# Designing a minibinder against an actinomycete N-acetyltransferase domain

The target is an N-acetyltransferase domain-containing protein from Actinomycetes. Its binding site combines a helix rich in charged side chains, a largely hydrophobic patch and several surrounding loops.

Target sequence: MLLDAYTPADEEDFVALFQDPRVSRWMGTGTASEAEDRALFGRIFSKVYARELFEVWAVRRGGLLVGHAEIKRTDTVDGHEIVYALAPEAWGGGLGTELAEALVAYGFKALALTEVHATVDARNTASLRLLGRTGFEHVRDVVEDDGGVTRVLTRRVQGSGGKRPGDQNARRPAPWPAR

Starting minibinder, 94 residues: MAFREGDADFVEDLEAARRELANARRLHEVGDRFEFEGLTPRERNALILAILDEILDALEEVIARTEDPAVRAEAERLRDRAGALFEVNFRKAQ

In silico complex, binder last:
């Protein structure tokens, strides 16, 4: 898979991704209108890329847009979180695991972070399983005003028992855009 | 605050941006679970982003055009705060 910069040609595929309720039910405040998703897509260029606010990518497989990825600051915890979504046709093939590992690697290497976070609705068992398989640990819950539960999971940089950081760059070219 | 001739409109723009940023912050602090002031969480998030989108455009115009270093510094401070709030509200994780 490839973490790639969005281009304006991605608009219809971006809108289709987030208009699918199987995808959007767990994203933010649920499914937006089509017009809201188009406005958000436009802001990727006019605000995020133009001002280098944070990292946002198209996820591509075989030249096709199959997902969306971010790494950015959050005010749920003091630090950075990963945000990801995959089109349903891309589920179940290990792509989610590959995506989460790529985002963590970017956070550790490009952003020099010692940890990255994810915030996930406790009912989103697919995301919780994915994060567990990629070494995220459940660190606390946030009980929301409506009684819902948001789980905070954290992946920390590994100690000296693993591979040296420099070797990974030599064997695995960075898939993320230079921004 | 000190300013030079021709910057009076930018000072007004900064005051407006400061008020709208405070409003966006207030809406953000409500959270994303309940209706509040007649807005669903989805409508509130859309409004927050629309407010911030407008603030960011206005502040970049001030930064680009002002000749007053104090006005520029304040505009940059407000732009950075608006950008941070935009970042956390852009595509919220679940």
């Amino acid at each position: 898979m490839l973490l790639d910069a969005y281009t304006p040609a991605d608009e219809e595929d971006f809108v289709a991704l987030f208009q699918d309720p199987r995808v959007s039910r767990w994203m933010g405040t649920g499914t937006a209108s089509e017009a809201e998703d188009r406005a958000l897509f436009g802001r990727i260029f006019s605000k995020v890329y133009a001002r280098e606010l944070f990292e946002v990518w198209a996820v591509r497989r075989g030249g096709l847009l199959v997902g969306h990825a971010e790494i950015k600051r959050t005010d749920t915890v003091d630090g950075h979180e990963i945000v990801y979504a995959l089109a349903p046709e891309a589920w179940g093939g290990g792509l989610g695991t590959e995506l989460a590992e790529a985002l963590v690697a970017y956070g550790f290497k490009a952003l020099a972070l010692t940890e990255v976070h994810a915030t996930v609705d406790a009912r989103n068992t697919a995301s919780l399983r994915l994060l567990g398989r990629t070494g995220f640990e459940h660190v606390r819950d946030v009980v929301e005003d409506d009684g819902g539960v948001t789980r905070v999971l954290t992946r920390r940089v590994q100690g000296s028992g693993g591979k040296r950081p420099g070797d990974q760059n030599a064997r695995r070219p960075a898939p993320w855009p230079a921004r | 605050m000190a300013f030079r001739e021709g910057d009076a409109d930018f000072v007004e723009d900064l005051e407006a941006a400061r008020r709208e940023l405070a409003n966006a912050r207030r809406l953000h602090e409500v959270g994303d679970r309940f209706e509040f002031e007649g807005l669903t969480p989805r409508e509130r998030n859309a409004l927050i982003l629309a407010i911030l989108d407008e603030i960011l455009d206005a502040l970049e115009e001030v930064i680009a055009r002002t000749e007053d270093p104090a006005v520029r510094a304040e505009a940059e401070r407000l732009r950075d705060r608006a950008g941070a709030l935009f970042e956390v509200n852009f595509r919220k994780a679940q």

The starting binder sets acidic residues of its second helix against target R43, K47 and R51. Its third helix meets target F54 and K72, and its tail reaches target W26, M27 and G28.

All structures and binding outcomes here are computed, and none has been measured. Each trial mutates the best binder so far, called the reference, and is compared with it.

## Trial 1: V88->K/Q94->R

Q: Is V88->K/Q94->R predicted to make the binder stick better?

A: No, predicted binding stays roughly where it was, and the starting design remains the reference. In helix 3, K88 trades valine's packing on target T74 for a salt bridge to target D75. In the tail, R94 touches target G28 but loses glutamine's backbone hydrogen bonds to target W26 and D121. Gain and loss may cancel.

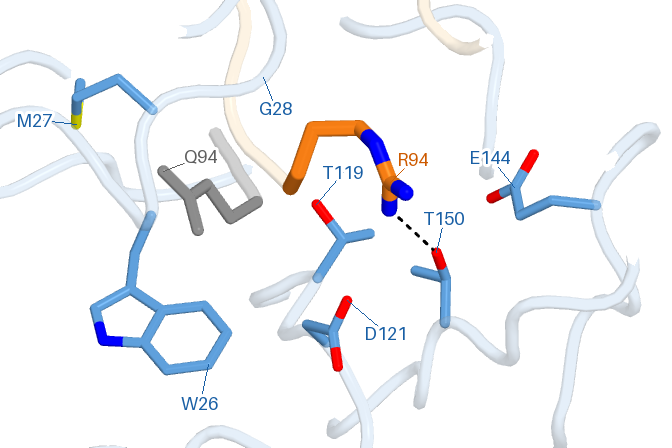
Q94->R, with the old side chain gray, the new one orange and target residues, including W26, G28 and D121, blue. Only one of the repeated predictions is pictured each time, with dashes for its possible hydrogen bonds; a bond that most other predictions lack is treated as absent in the text.

## Trial 2: L49->K/E87->K

Q: Relative to the reference, is L49->K/E87->K a tighter or a looser binder?

A: Far looser, by prediction, with no reliable pose. Binder E87 in helix 3 had hydrogen-bonded with target K72 and R73, while L49 in helix 2 only grazed target L40 and R43. Both lysines would lie near positive charges, so repulsion is plausible.

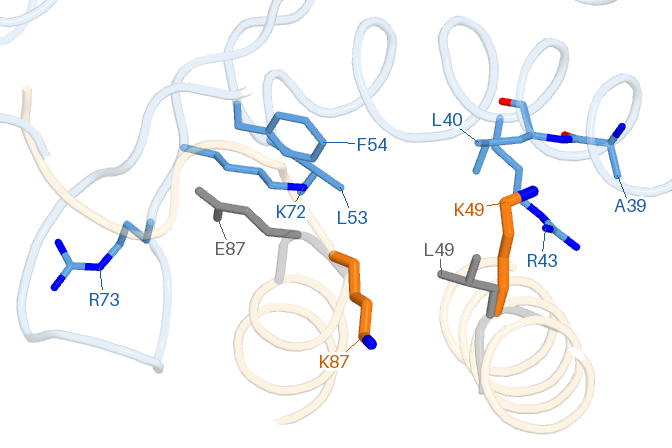
L49->K/E87->K laid onto the reference pose, near target L40, R43, K72 and R73.

## Trial 3: E87->W/R91->F

Q: Is binding enhanced by E87->W/R91->F?

A: No, predicted binding is greatly diminished, and the binder cannot be placed with confidence. Tail residue R91 had packed against target F18, M27 and L40 and formed a salt bridge with target D37. Phenylalanine cannot keep that bridge, and tryptophan may crowd E87's place beside target F54.

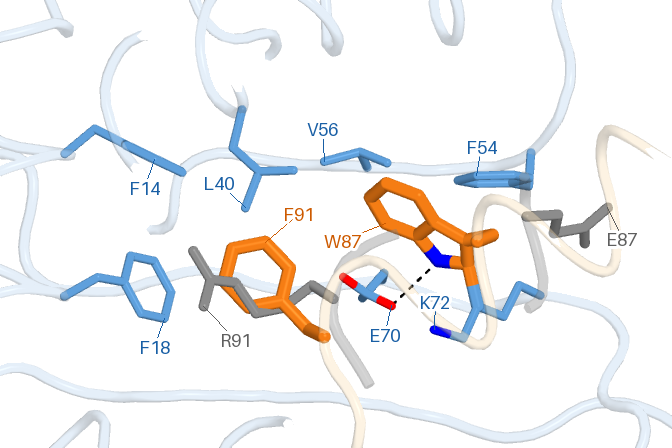
E87->W/R91->F among target F18, L40, F54 and K72.

## Trial 4: D53->W/F90->V

Q: Is binding preserved, improved or reduced following D53->W/F90->V?

A: Sharply reduced in the prediction, leaving no dependable pose. Binder D53 in helix 2 had paired with target R43 and K47, and F90 in the tail had nestled against target L40, I44, V48 and F54. Losing the charge, the large ring or both could be responsible.

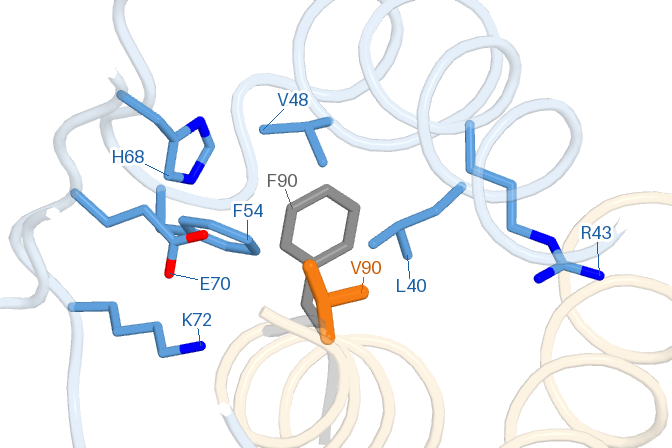
F90->V laid onto the reference pose, near target L40, V48 and F54.

## Trial 5: H28->F/V88->K

Q: Is H28->F/V88->K worth synthesizing if the goal is tighter binding?

A: No, it is predicted to bind worse. In helix 1, F28 loses histidine's hydrogen bond to target D75 and hardly reaches that residue. Binder K88 again forms a salt bridge with the same aspartate, which apparently does not compensate.

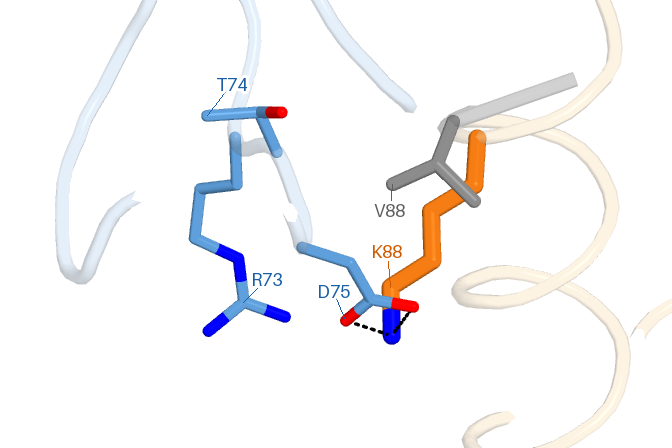
V88->K beside target R73, T74 and D75.

## Trial 6: E87->D/F90->D

Q: What consequence does E87->D/F90->D have for binding?

A: Predicted binding becomes much weaker, and no trustworthy pose emerges. Binder D87 keeps its charge but may be too short to reach the backbone of target R73. Binder D90 would put a charge into the hydrophobic patch, near the like-charged target E70.

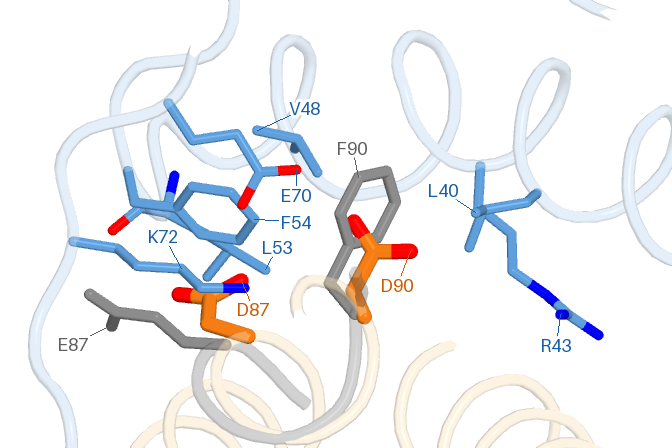
E87->D/F90->D laid onto the reference pose, near target L40, F54, E70 and K72.

## Trial 7: V30->Y/L49->D

Q: Does V30->Y/L49->D make the binder stick better?

A: No, it makes predicted binding worse. Binder D49 gains a salt bridge to target R43, while position 30 in helix 1 has no lasting contact either way. The pose shifts: binder D53 and D57 gain bridges to target R51, but binder R33 loses its bridge to target E144. New charge pairs may come at a cost elsewhere.

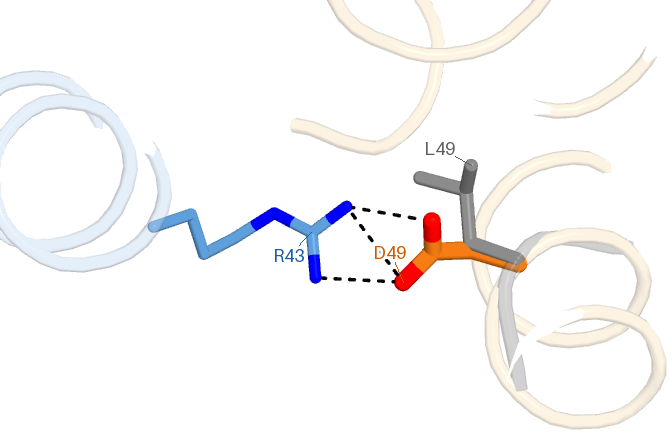
L49->D beside target R43, with the old binder laid onto the new pose.

## Trial 8: E60->Y/Q94->E

Q: Does E60->Y/Q94->E bind more tightly or more loosely than the reference?

A: Much more loosely, as modelled, and its placement is uncertain. Tyrosine removes the charge that paired E60 in helix 2 with target R51. Binder Q94 had hydrogen-bonded through its backbone, which glutamate could also do, so the old contacts say little about that mutation.

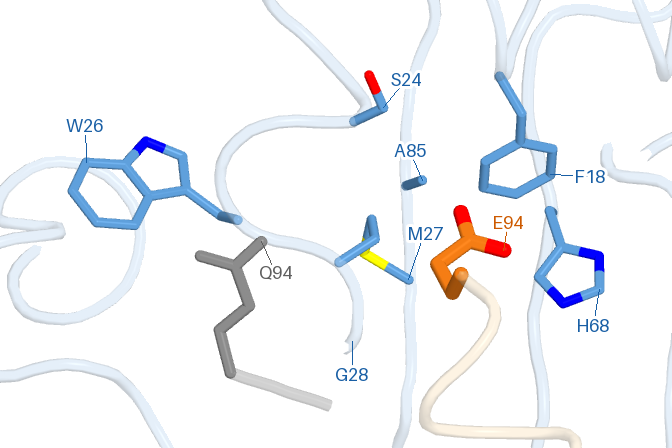
Q94->E laid onto the reference pose, near target W26, M27 and G28.

## Trial 9: F86->G/R91->M

Q: Does F86->G/R91->M enhance binding?

A: No, computed binding is severely diminished, with no convincing pose. Glycine removes the ring that rested on target R43, K47 and L53, and may destabilize helix 3. Methionine could mimic the packing of binder R91, but not its salt bridge to target D37.

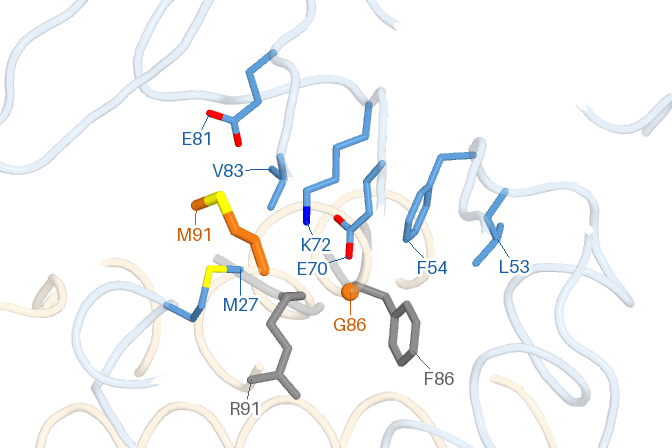
F86->G/R91->M laid onto the reference pose, near target M27, L53 and F54.

## Trial 10: A93->P/Q94->R

Q: Does A93->P/Q94->R preserve, improve or reduce binding?

A: It improves predicted binding and becomes the reference. In the tail, P93 keeps alanine's contact with target V83 and adds target E81. Binder R94 exchanges glutamine's contacts for hydrogen bonds to target G28 and T76, packing on target T119 and T150, and a salt bridge to target E144. Proline may stiffen the tail and orient the arginine, which made no such bridge in trial 1, but neither mutation is tested alone.

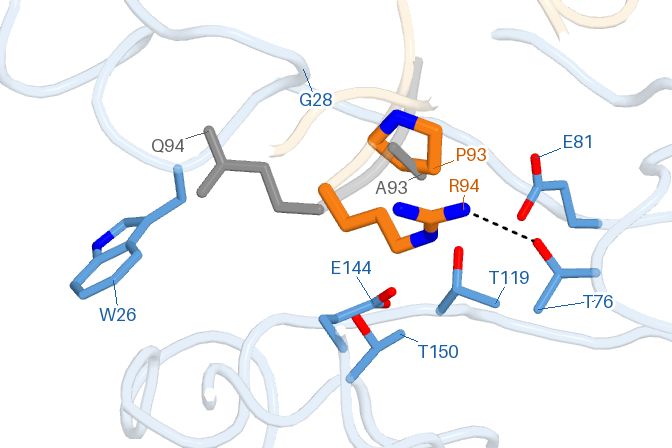
A93->P/Q94->R among target G28, T76, E81 and E144.

## Trial 11: R33->Y/L56->N

Q: Is R33->Y/L56->N worth making for tighter binding?

A: No, it is expected to bind worse. In a binder loop, Y33 still lies against target E144 and D146, but a hydrogen bond replaces the salt bridge to E144. In helix 2, N56 still touches target K47, though a polar amide may suit lysine's hydrocarbon stem less well than leucine does.

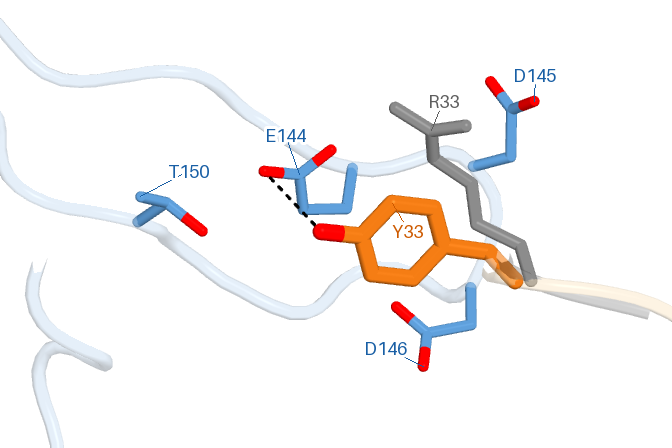
R33->Y beside target E144, D145 and D146.

## Trial 12: E60->T/E87->V

Q: What does E60->T/E87->V do to binding?

A: Modelled binding becomes far weaker, and the pose is unreliable. Threonine cannot keep the salt bridge to target R51, and valine's side chain cannot hydrogen-bond to the backbone of target R73. Both are also β-branched, which may unsettle their helices.

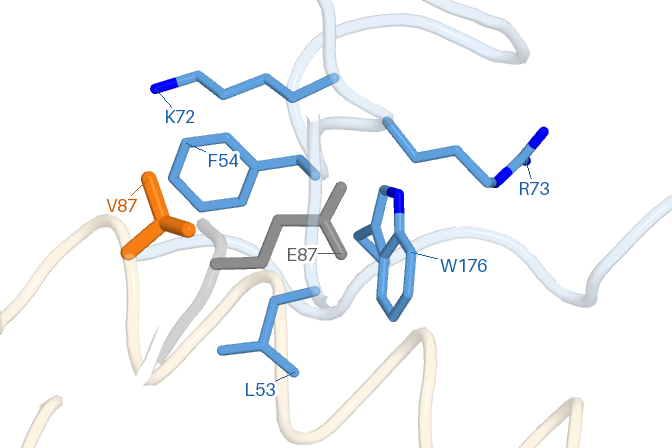
E87->V near target F54, K72 and R73.

## Trial 13: R25->S/D53->Q

Q: Does R25->S/D53->Q help the binder stick to the target?

A: No, predicted binding is much worse, with no credible placement. Binder R25 in helix 1 had no stable target contact, whereas D53 bridged target R43 and K47. Losing that acid is the likelier cause, consistent with trial 4, though serine could affect the binder's fold.

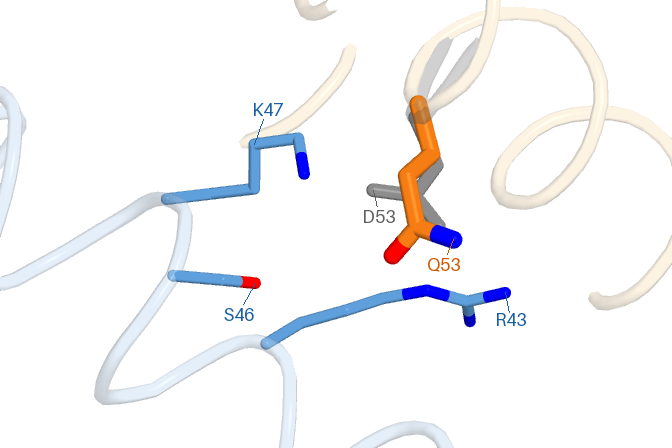
D53->Q laid onto the reference pose, near target R43, S46 and K47.

## Trial 14: R42->K/R91->Y

Q: Compared with the reference, is R42->K/R91->Y tighter or looser?

A: Looser, by prediction. In helix 2, K42 lies along target G30, T31 and A32 but lacks arginine's salt bridge to target E36. Binder Y91 adds packing on target F14, L40 and H68 but gives up the bridge to target D37. The wider packing seems not to repay the losses.

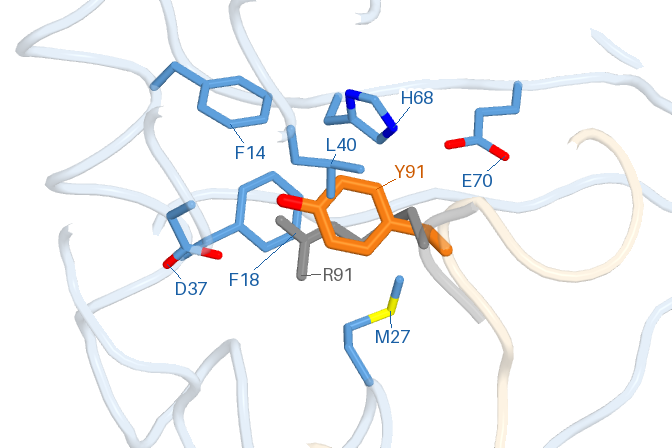
R91->Y among target F14, F18, D37 and H68.

## Trial 15: R42->F/E87->D

Q: Is binding enhanced by R42->F/E87->D?

A: No, it is predicted to fall steeply, and no pose can be trusted. Phenylalanine forfeits the salt bridge to target E36, and aspartate shortens the side chain that reached target R73. Every variant that replaces binder E87 fares this badly, which casts suspicion on that position without isolating it.

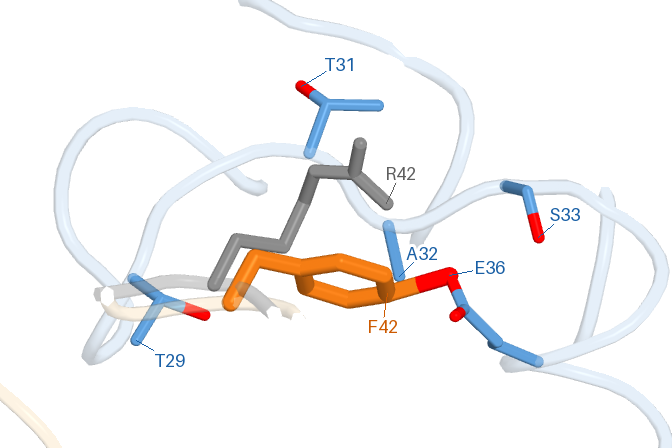
R42->F near target T29, A32 and E36.

## Trial 16: R91->Y/P93->M

Q: Is binding preserved, improved or reduced following R91->Y/P93->M?

A: Reduced, as computed. Binder Y91 again packs widely, with only a hydrogen bond to target D37 in place of the salt bridge. Binder M93 keeps target V83 and swaps target E81 for M27. The lost charge or a more flexible tail may explain the decline.

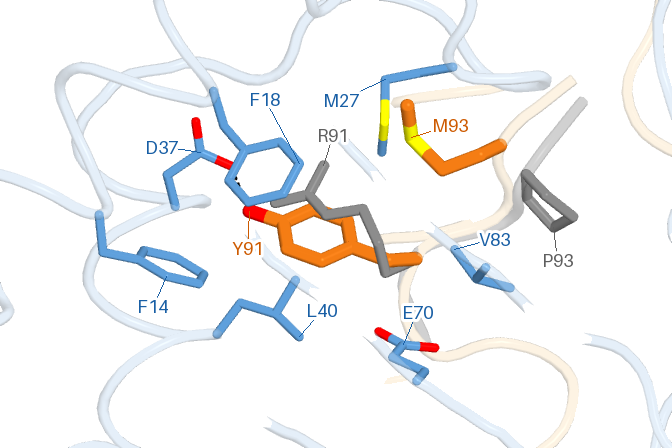
R91->Y/P93->M among target F18, M27, D37 and V83.

## Trial 17: R42->I/R79->A

Q: Is R42->I/R79->A worth synthesizing for tighter binding?

A: Yes, likely: predicted binding improves, and it becomes the reference. Binder I42 gives up the bridge to target E36 but fits against target T29, G30 and A32, with a backbone hydrogen bond to T29. Binder D32 also settles against that threonine, suggesting a closer fit to this loop. Position 79 in helix 3 has no persistent contact before or after, although its arginine lay near the like-charged target R51 in the starting design. Either mutation could contribute.

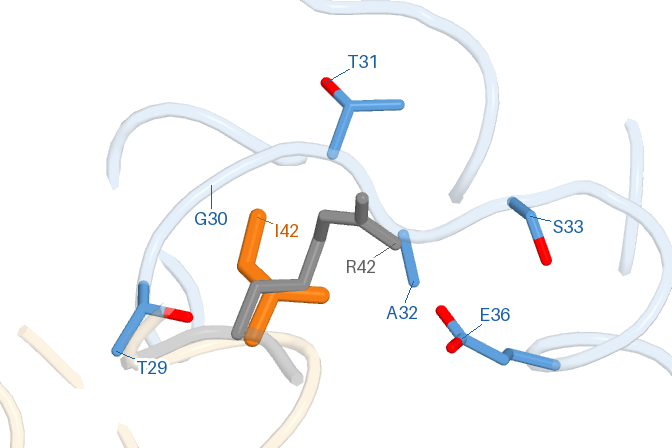
R42->I beside target T29, G30, A32 and E36.

## Trial 18: H28->Y/V88->R

Q: What consequence does H28->Y/V88->R have for binding?

A: Predicted binding becomes weaker. Binder Y28 keeps the hydrogen bond to target D75, and R88 leaves target T74 for a salt bridge with that aspartate. These local contacts do not explain the drop, but hydrogen bonds lost from binder R33 to target T150 and from binder I42 to target T29 may.

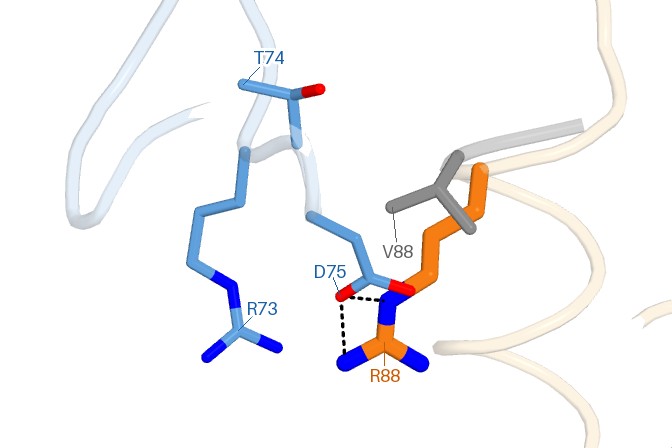
V88->R beside target R73, T74 and D75.

## The resulting design

The best design comes from trial 17 and carries R42->I/R79->A/A93->P/Q94->R. It is predicted to bind far better than the starting design, with a confidently modelled interface.

Final sequence: MAFREGDADFVEDLEAARRELANARRLHEVGDRFEFEGLTPIERNALILAILDEILDALEEVIARTEDPAVRAEAERLADRAGALFEVNFRKPR

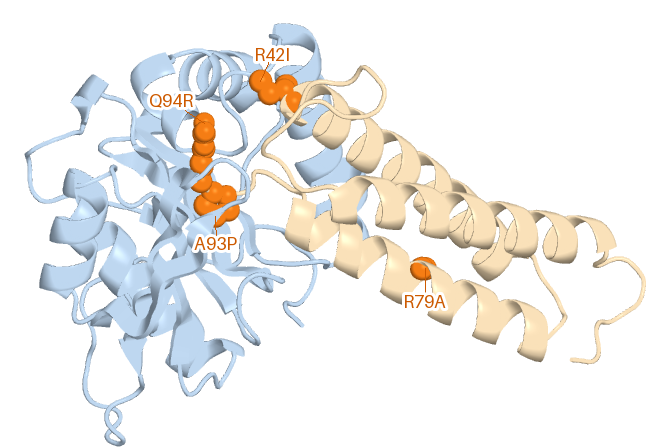
The whole final complex, with the target pale blue, the binder pale orange and side chains that differ from the start as orange spheres.

## What this target wants from a binder

Because the mutations come in pairs, preferences at single positions are inferences. The predictions favor acids on helix 2, with binder D53 facing target R43 and K47, and binder E60 facing target R51. They also favor phenylalanines at binder positions 86 and 90 for hydrophobic packing, and the full reach of glutamate at 87 beside target K72 and R73. Arginine appears to suit binder position 91, where it both packs and pairs with target D37, and position 33, opposite target E144 and D146.

The predicted gains come with isoleucine at binder position 42 against the target's T29 loop, paired with alanine at 79, and with a tail ending in proline and arginine. In the final model, binder R94 makes backbone hydrogen bonds to target W26 and D121, so its earlier salt bridge is not a fixed feature.

The predictions argue against removing the interface acids, shortening E87, shrinking the phenylalanines or trading the charge of R91 for more packing. They also favor leaving binder H28, L49 and V88 alone, since no variant that adds a salt bridge from position 49 or 88 improves predicted binding.